A tryptophan, set on a strand beside a phenylalanine, stands out among the arginines and lysines at this site on the target, a SprT-like domain-containing protein from Chloroflexota. All structures and outcomes here are computed predictions, untested by experiment.

The target sequence is: MSKPAFRVFFNDNKQWVNIHVANDPARFKRKNQCHAYYIAAETRKQRQGLFGYIYLSELNLSPMAHELVAHEVQHLIFDWVLTRKGMNINEKNEERIATMTGEISRRLWRKYERWSKPRTRKTPRKQRRTPRKTRKSI

The starting design, a helical minibinder of 86 residues, is: MEISDIYKILGEDLVVDIMLAFDDALEDPEFKKLVKSKGAKSNEDVARLAVDYVKERVGFDWPNDYMLYIAAKVVVDDSDDYLEQL

Backbone model:
Amino acid sequence: MSKPAFRVFFNDNKQWVNIHVANDPARFKRKNQCHAYYIAAETRKQRQGLFGYIYLSELNLSPMAHELVAHEVQHLIFDWVLTRKGMNINEKNEERIATMTGEISRRLWRKYERWSKPRTRKTPRKQRRTPRKTRKSI
Amino acid sequence: MEISDIYKILGEDLVVDIMLAFDDALEDPEFKKLVKSKGAKSNEDVARLAVDYVKERVGFDWPNDYMLYIAAKVVVDDSDDYLEQL
Repeated sequence: MSKPAFRVFFNDNKQWVNIHVANDPARFKRKNQCHAYYIAAETRKQRQGLFGYIYLSELNLSPMAHELVAHEVQHLIFDWVLTRKGMNINEKNEERIATMTGEISRRLWRKYERWSKPRTRKTPRKQRRTPRKTRKSI
Repeated sequence: MEISDIYKILGEDLVVDIMLAFDDALEDPEFKKLVKSKGAKSNEDVARLAVDYVKERVGFDWPNDYMLYIAAKVVVDDSDDYLEQL
């Protein structure tokens, strides 16, 4: 294994976290003795933009999956704040941290929507672009 | 050029779809056979093959294959030891 289900980008899209979802929740819990966990990537990977990994026993729309995601995103945020930036939590940084946490969560669930849908079997057409976006803006 | 630049140019939705397509390609047995038959020796080689492979199957036409390559390279690099597992 090594392929993430998807990636969630943050920090102006300069960094990302890989999201892994177990195929077998019961085996995941037996092996790891937890429902989910976060691990920071090694320093070389972090310099390339891969900040860390979130491993989930399940990912769906259940309240439990929402709790697991919130928990692990919080680990990522604290790791990023305390380790990477060396920041203390204070009134100024609290709003910045809250905004970043919300953005990561929103992007995760938006990507879940795309990840959970079947791809390919309908039409092998190009990725969608609006006609107005493809005019001579480049 | 970095992946963050591609996000700005193409938008989040399109980048997500592109990277998911590369994730699917790397797991495709037909693509794995292609990588072996072409004698790919580096993640760069794999990423270049993935760009061509996905373009044929997804049917999109990008004005800059290099942008696709940057996205593919991120996907390939995230799959530690992909070539070793083939």

The binder meets the target mainly through its first, second and fifth helices. Each variant is made from the incumbent, the best design so far, and compared with it. Substitutions carry forward only when their variant becomes the new incumbent.

## Variant 1: Leu14 and Leu20

What happens when the binder has isoleucine in place of Leu14 and alanine in place of Leu20?

The pair is predicted to be harmless but no improvement, so the incumbent stays. Both lie on the second helix, where neither residue at position 14 steadily touches the target. Leu20 rests against target Arg114, Trp115 and Arg119, contacts that the short alanine gives up. The binder shifts and its Asp24 gains a salt bridge to target Lys3, which may offset the lost packing.

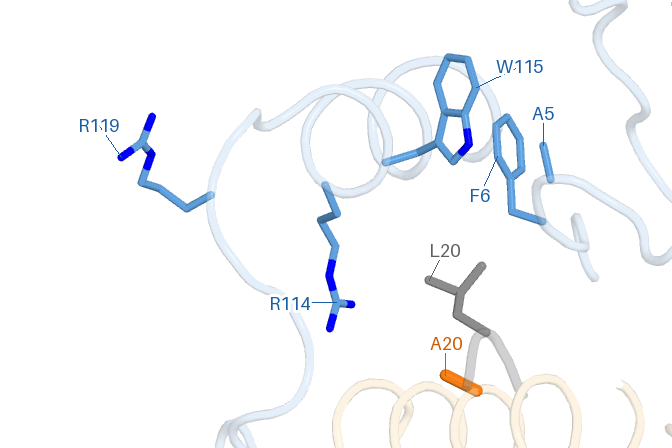
Alanine in place of Leu20 near target Arg114, Trp115 and Arg119, with the old side chain gray, the new one orange and target residues blue. Each close-up shows one of several predicted models, with close polar atoms joined by dashes; the description keeps to bonds found in a majority of the models.

## Variant 2: Asp23

How does the binder fare with glutamate in place of Asp23?

This is predicted to be very harmful. Asp23, on the second helix, forms a salt bridge with target Arg7, whereas the variant cannot be placed reliably on the target. Since the charge is unchanged, the extra length may fit poorly in the incumbent's present arrangement.

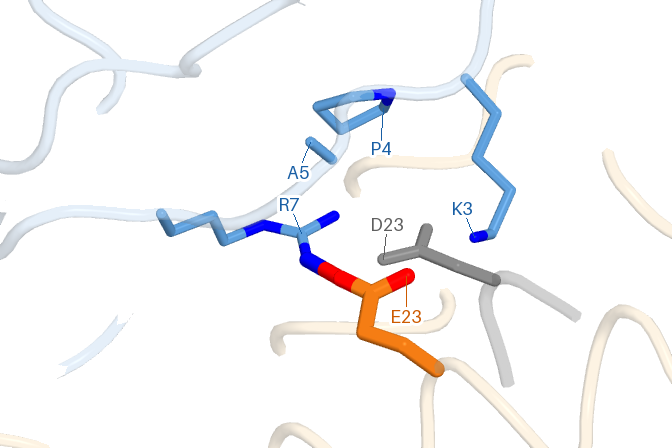
Glutamate in place of Asp23, with target Lys3, Pro4 and Arg7.

## Variant 3: Glu12 and Asp61

What follows from glutamine in place of Glu12 and serine in place of Asp61?

Together they are predicted to be severely harmful, leaving the binding arrangement uncertain. Glu12, on the second helix, pairs with target Arg107, while the loop residue Asp61 has no lasting target contact. Neutralizing that salt bridge is the likelier cause, though neither substitution is tried alone.

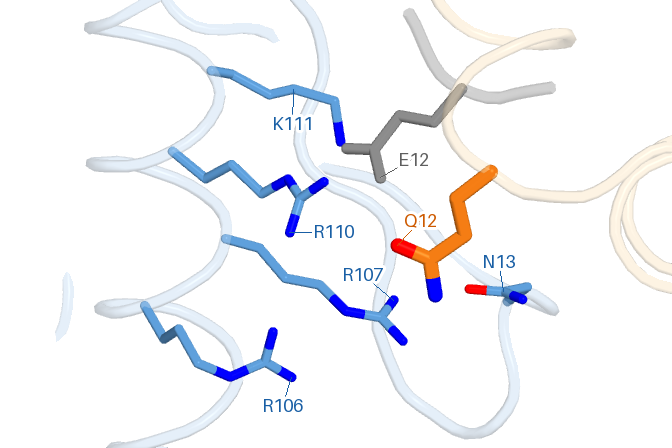
Glutamine in place of Glu12, with target Arg107, Arg110 and Lys111.

## Variant 4: Asp23 and Val58

What about glutamine in place of Asp23 with tyrosine in place of Val58?

The prediction is that they are very harmful, and no dependable complex emerges. Glutamine can form hydrogen bonds but lacks the charge that pairs Asp23 with target Arg7. That loss may matter, as may the bulky tyrosine, although Val58 sits in a loop without steady target contact.

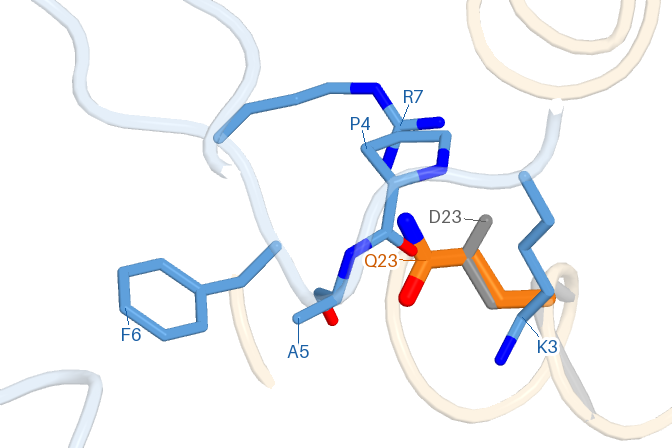
Glutamine in place of Asp23, overlaid on the earlier pose near target Lys3 and Arg7.

## Variant 5: Ile3

What does phenylalanine in place of Ile3 do?

It is predicted to be strongly harmful. Ile3, on the first helix, lies against target Phe9, but the variant finds no convincing placement. Both side chains are hydrophobic, so the trouble is plausibly shape, with a rigid ring crowding a space that suits isoleucine.

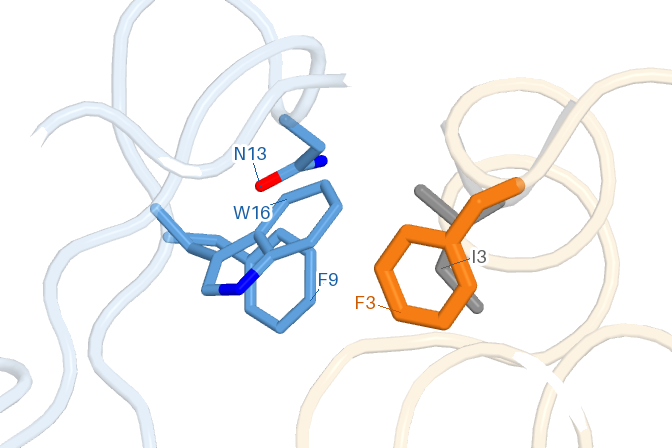
Phenylalanine in place of Ile3, overlaid on the earlier pose near target Phe9, Asn13 and Trp16.

## Variant 6: Leu14

How does arginine in place of Leu14 compare?

It is predicted to be harmless, with no gain, and is not kept. Neither side chain engages the target steadily, which may explain why a positive charge is tolerated near so basic a partner. Elsewhere, binder Val16 loses its packing against target Arg114.

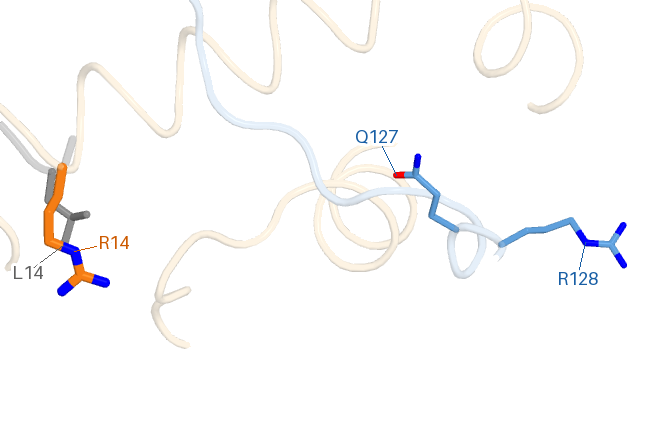
Arginine in place of Leu14, with target Gln127 and Arg128.

## Variant 7: Val58

What is the effect of lysine in place of Val58?

The predicted effect is neutral, so the incumbent stands. Where valine has no regular target partner, lysine reaches from the loop to hydrogen bond with the backbone of target Thr120. Such a bond may earn little because it has to compete with water.

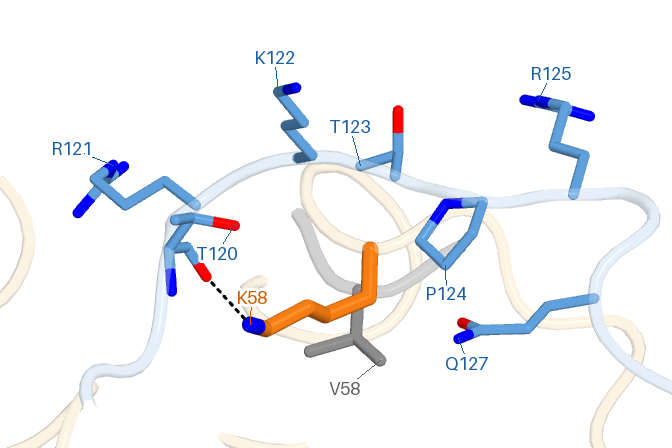
Lysine in place of Val58, with target Thr120, Arg121 and Pro124.

## Variant 8: Asp13

What comes of glutamine in place of Asp13?

The substitution is predicted to be harmful. From the second helix, Asp13 forms salt bridges with target Arg110 and Arg114. The variant's position on the target is uncertain, probably because a neutral amide cannot replace that attraction.

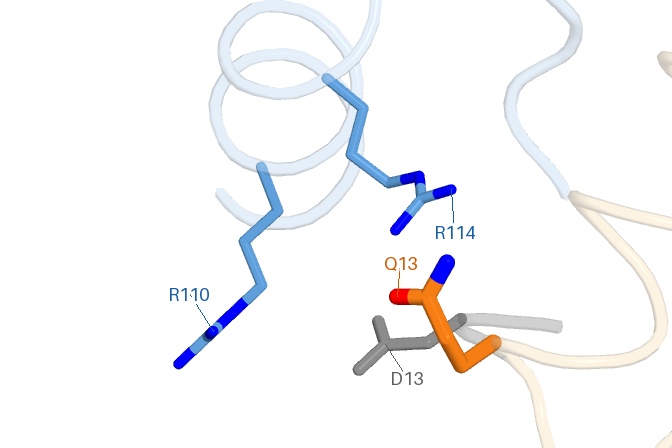
Glutamine in place of Asp13, with target Arg110 and Arg114.

## Variant 9: Leu14

How does the design respond to phenylalanine in place of Leu14?

A harmful effect is predicted, with no reliable docking. Leu14 has no steady target partner, so contacts do not explain this. Since isoleucine and arginine are tolerated here, the ring may disturb the binder's own packing.

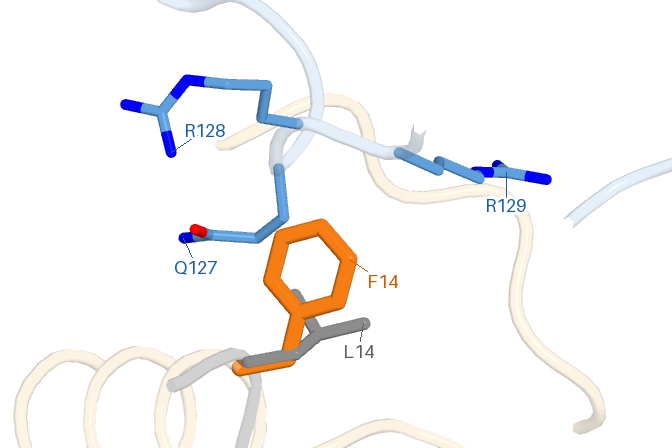
Phenylalanine in place of Leu14, overlaid on the earlier pose near target Gln127, Arg128 and Arg129.

## Variant 10: Val74

What results from alanine in place of Val74?

This is predicted to be harmful. Val74, on the fifth helix, leans on target Trp16, the strand tryptophan. With alanine the complex is poorly defined, suggesting that a lone methyl group covers too little of the ring.

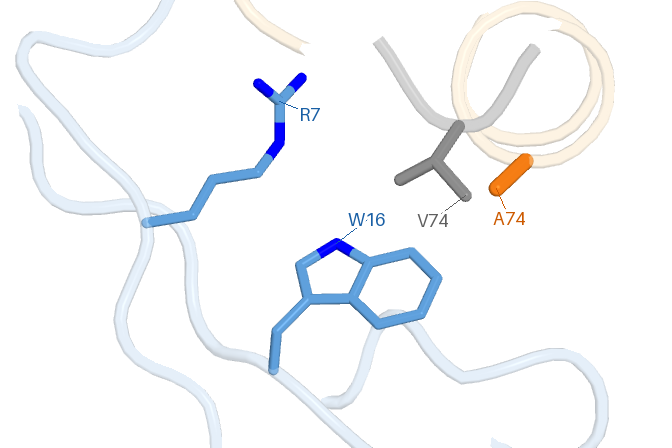
Alanine in place of Val74, with target Arg7 and Trp16.

## Variant 11: Val16

What does aspartate in place of Val16 do?

It is predicted to be very helpful, and this variant becomes the incumbent. Val16, on the second helix, touches target Lys111 and Arg114 without answering their charges. Aspartate still lies against Lys111 and forms salt bridges with both, the likely source of the gain. The binder also shifts: its Glu12 meets target Lys111, its Asp24 pairs with target Lys3, and its Leu20 leaves target Arg119.

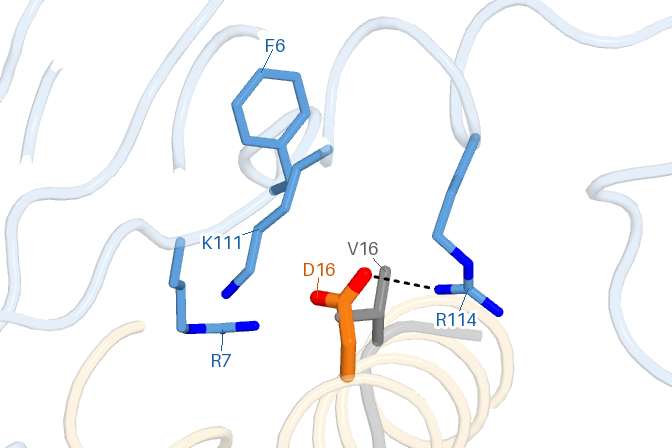
Aspartate in place of Val16, with target Arg7, Lys111 and Arg114.

## Variant 12: Tyr7 and Asp23

What happens with isoleucine in place of Tyr7 and glutamate in place of Asp23?

The combination is predicted to be highly helpful, and both join Asp16 in the new incumbent. On the first helix, Ile7 keeps tyrosine's packing against target Phe9 and Asn13 but gives up its hydrogen bond to target Lys111. Glu23 retains the salt bridge to target Arg7 and the contact with target Lys3, and adds packing against the adjacent Pro4.

The binder moves again. Its Asp16 hydrogen bonds to the backbone of target Arg7, its Glu12 trades target Lys111 for Phe9 and Arg110, and its Ile3 leaves target Phe9. Glu23 alone is very harmful in the starting design, so Asp16, Ile7 or both may allow an arrangement that accommodates its length. Neither new substitution can be credited separately.

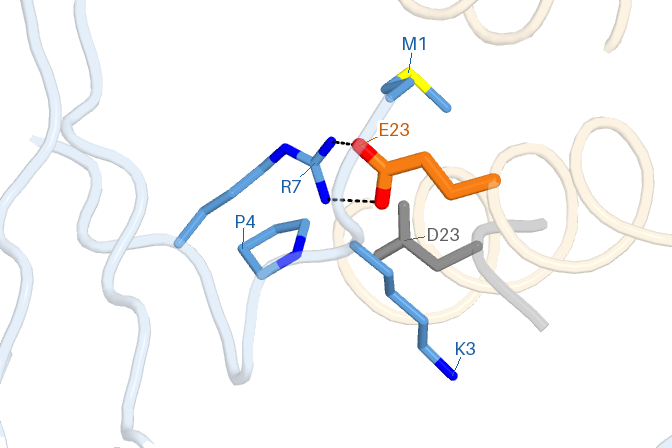
Glutamate in place of Asp23, with target Met1, Lys3, Pro4 and Arg7.

## Variant 13: Asp28

How does leucine in place of Asp28 fare?

It is predicted to be harmless, without benefit, and Asp28 stays. This loop position makes no sustained target contact in either form, which probably explains its indifference to charge.

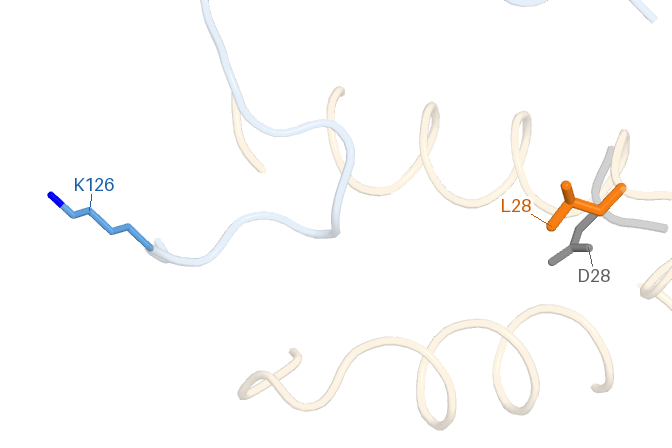
Leucine in place of Asp28, with target Lys126.

## Variant 14: Glu27

What follows from aspartate in place of Glu27?

The change is predicted to be neutral and is not carried forward. Glu27, on the second helix, hydrogen bonds to the backbone of target Lys3. The shorter aspartate loses that bond, which therefore seems dispensable.

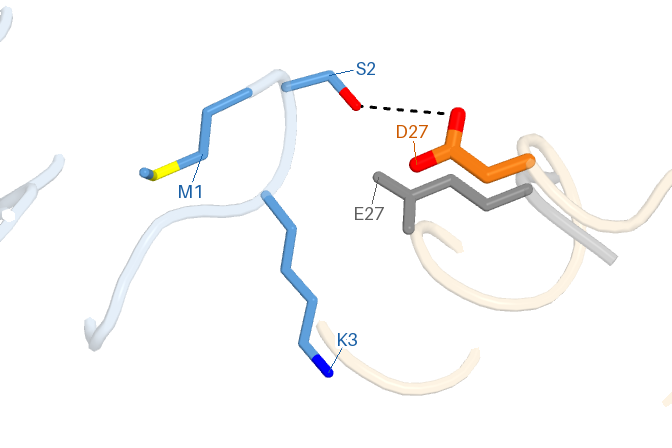
Aspartate in place of Glu27, with target Met1, Ser2 and Lys3.

## Variant 15: Ile7 and Glu27

What if methionine in place of Ile7 accompanies aspartate in place of Glu27?

This pair is predicted to be very harmful. Met7 touches target Phe9 and Asn13 just as Ile7 does, Asp27 only grazes target Lys3, and binder Asp77 loses contact with target Gln48. Because Asp27 alone is harmless, suspicion falls on methionine, by itself or in combination. Its unchanged partners explain little, but a flexible chain may fit less snugly than branched isoleucine.

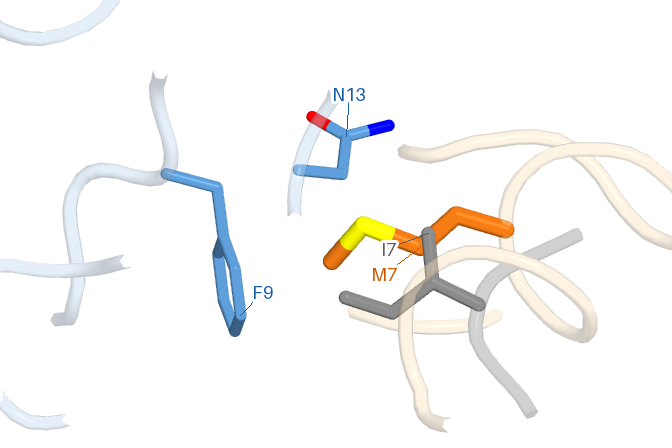
Methionine in place of Ile7, with target Phe9 and Asn13.

## Variant 16: Leu20

What is the effect of aspartate in place of Leu20?

It is predicted to be harmful. In this incumbent, Leu20 sits against target Lys3 and Pro4. Aspartate adds a salt bridge to the lysine, but both it and binder Glu23 lose touch with the proline. The new charge pair apparently fails to repay the nonpolar packing lost in this arrangement.

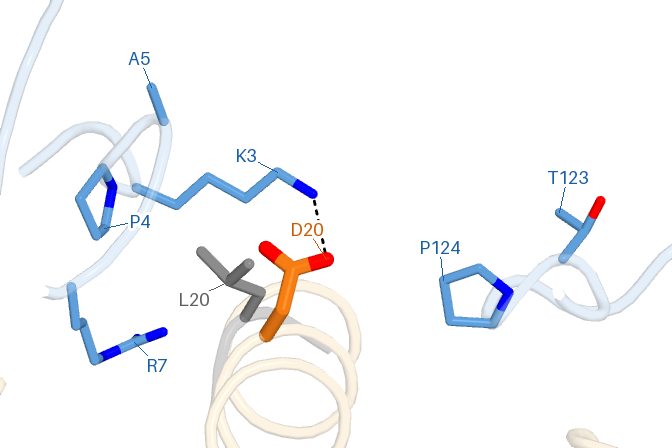
Aspartate in place of Leu20, with target Lys3, Pro4 and Arg7.

## Variant 17: Asp13 and Glu56

What comes of proline in place of Asp13 and lysine in place of Glu56?

The two together are predicted to be harmful. Pro13 exchanges the salt bridges to target Arg110 and Arg114 for a backbone hydrogen bond to the latter. On the fourth helix, Lys56 loses a faint contact with target Arg129. The binder shifts, and its Asp16 loses the bond to the backbone of target Arg7. The missing charge at position 13 is a plausible cause, as with glutamine there, though lysine may contribute.

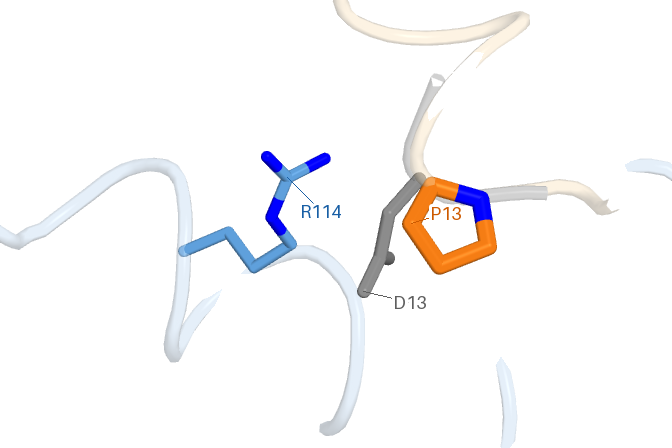
Proline in place of Asp13 near target Arg114, with the old binder overlaid on the new pose.

## Variant 18: Leu20 and Phe60

How do phenylalanine in place of Leu20 and tyrosine in place of Phe60 compare with the incumbent?

They are predicted to be harmful. Phe20 merely brushes target Lys3 and leaves Pro4, while Tyr60, in a loop, loses a marginal contact with target Pro124. As the binder moves, its Glu12 swaps target Phe9 and Arg110 for Lys111, and its Asp16 releases the backbone of target Arg7. The larger ring at position 20 may force this shift, but the two substitutions are not separated.

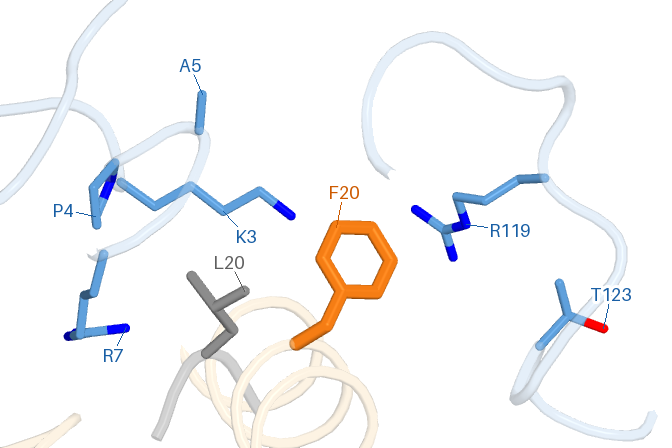
Phenylalanine in place of Leu20, with target Lys3, Pro4 and Arg119.

## Variant 19: Glu23 and Ser79

What results from serine in place of Glu23 and phenylalanine in place of Ser79?

A harmful outcome is predicted. Ser23 still touches target Lys3 but loses target Pro4 and the salt bridge to Arg7. Loop position 79 contacts target Met1 either way, while binder Asp77 and Asp78 lose hydrogen bonds to target Arg44 and Gln48, respectively. The missing acid, a disturbed loop or both could be responsible.

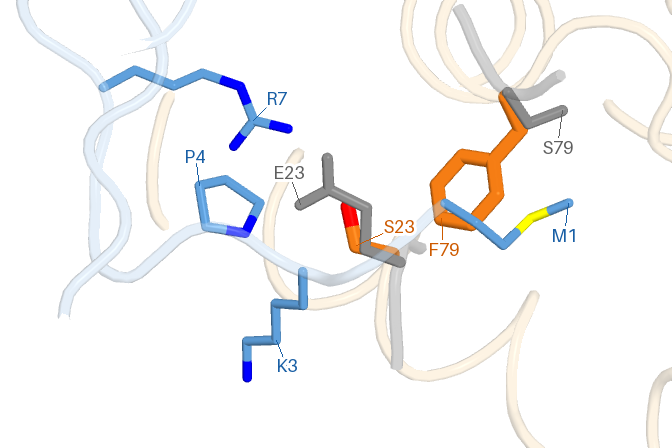
Serine in place of Glu23 and phenylalanine in place of Ser79, with target Met1, Lys3, Pro4 and Arg7.

## What this target wants

The best design overall is variant 12, predicted to be far better than the start. It carries isoleucine in place of Tyr7, aspartate in place of Val16 and glutamate in place of Asp23.

Its sequence is: MEISDIIKILGEDLVDDIMLAFEDALEDPEFKKLVKSKGAKSNEDVARLAVDYVKERVGFDWPNDYMLYIAAKVVVDDSDDYLEQL

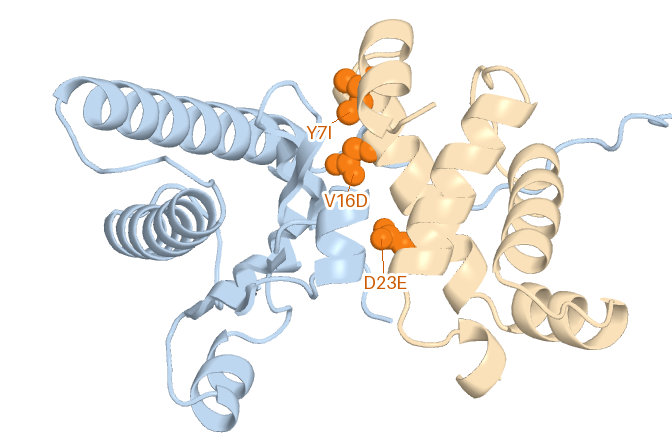
The final complex, with the target pale blue, the binder pale orange and the side chains that differ from the start as orange spheres.

The predictions favor an acidic face on the binder's second helix. Glu12 pairs with target Arg107 and Arg110, Asp13 with target Arg110 and Arg114, and Asp16, the clearest single gain, ends up with target Arg7 and Lys111. Position 23 also favors an acid facing target Arg7, with a length that suits the surrounding substitutions.

Beside these charges, the models favor medium-sized, branched hydrophobic side chains: Ile3 and Val74 against target Trp16, Ile7 against target Phe9 and Asn13, and, in the final arrangement, Leu20 against target Lys3 and Pro4. The single substitutions tried at binder positions 27, 28 and 58 make little difference.

The predictions argue against removing the binder's acids at positions 12, 13 and 23, though some of that evidence comes from paired substitutions. They also disfavor phenylalanine at 3 or 14 and perhaps 20, alanine at 74 and probably methionine at 7. Even on this basic target, an added acid is disfavored at position 20, where it appears to cost useful nonpolar packing.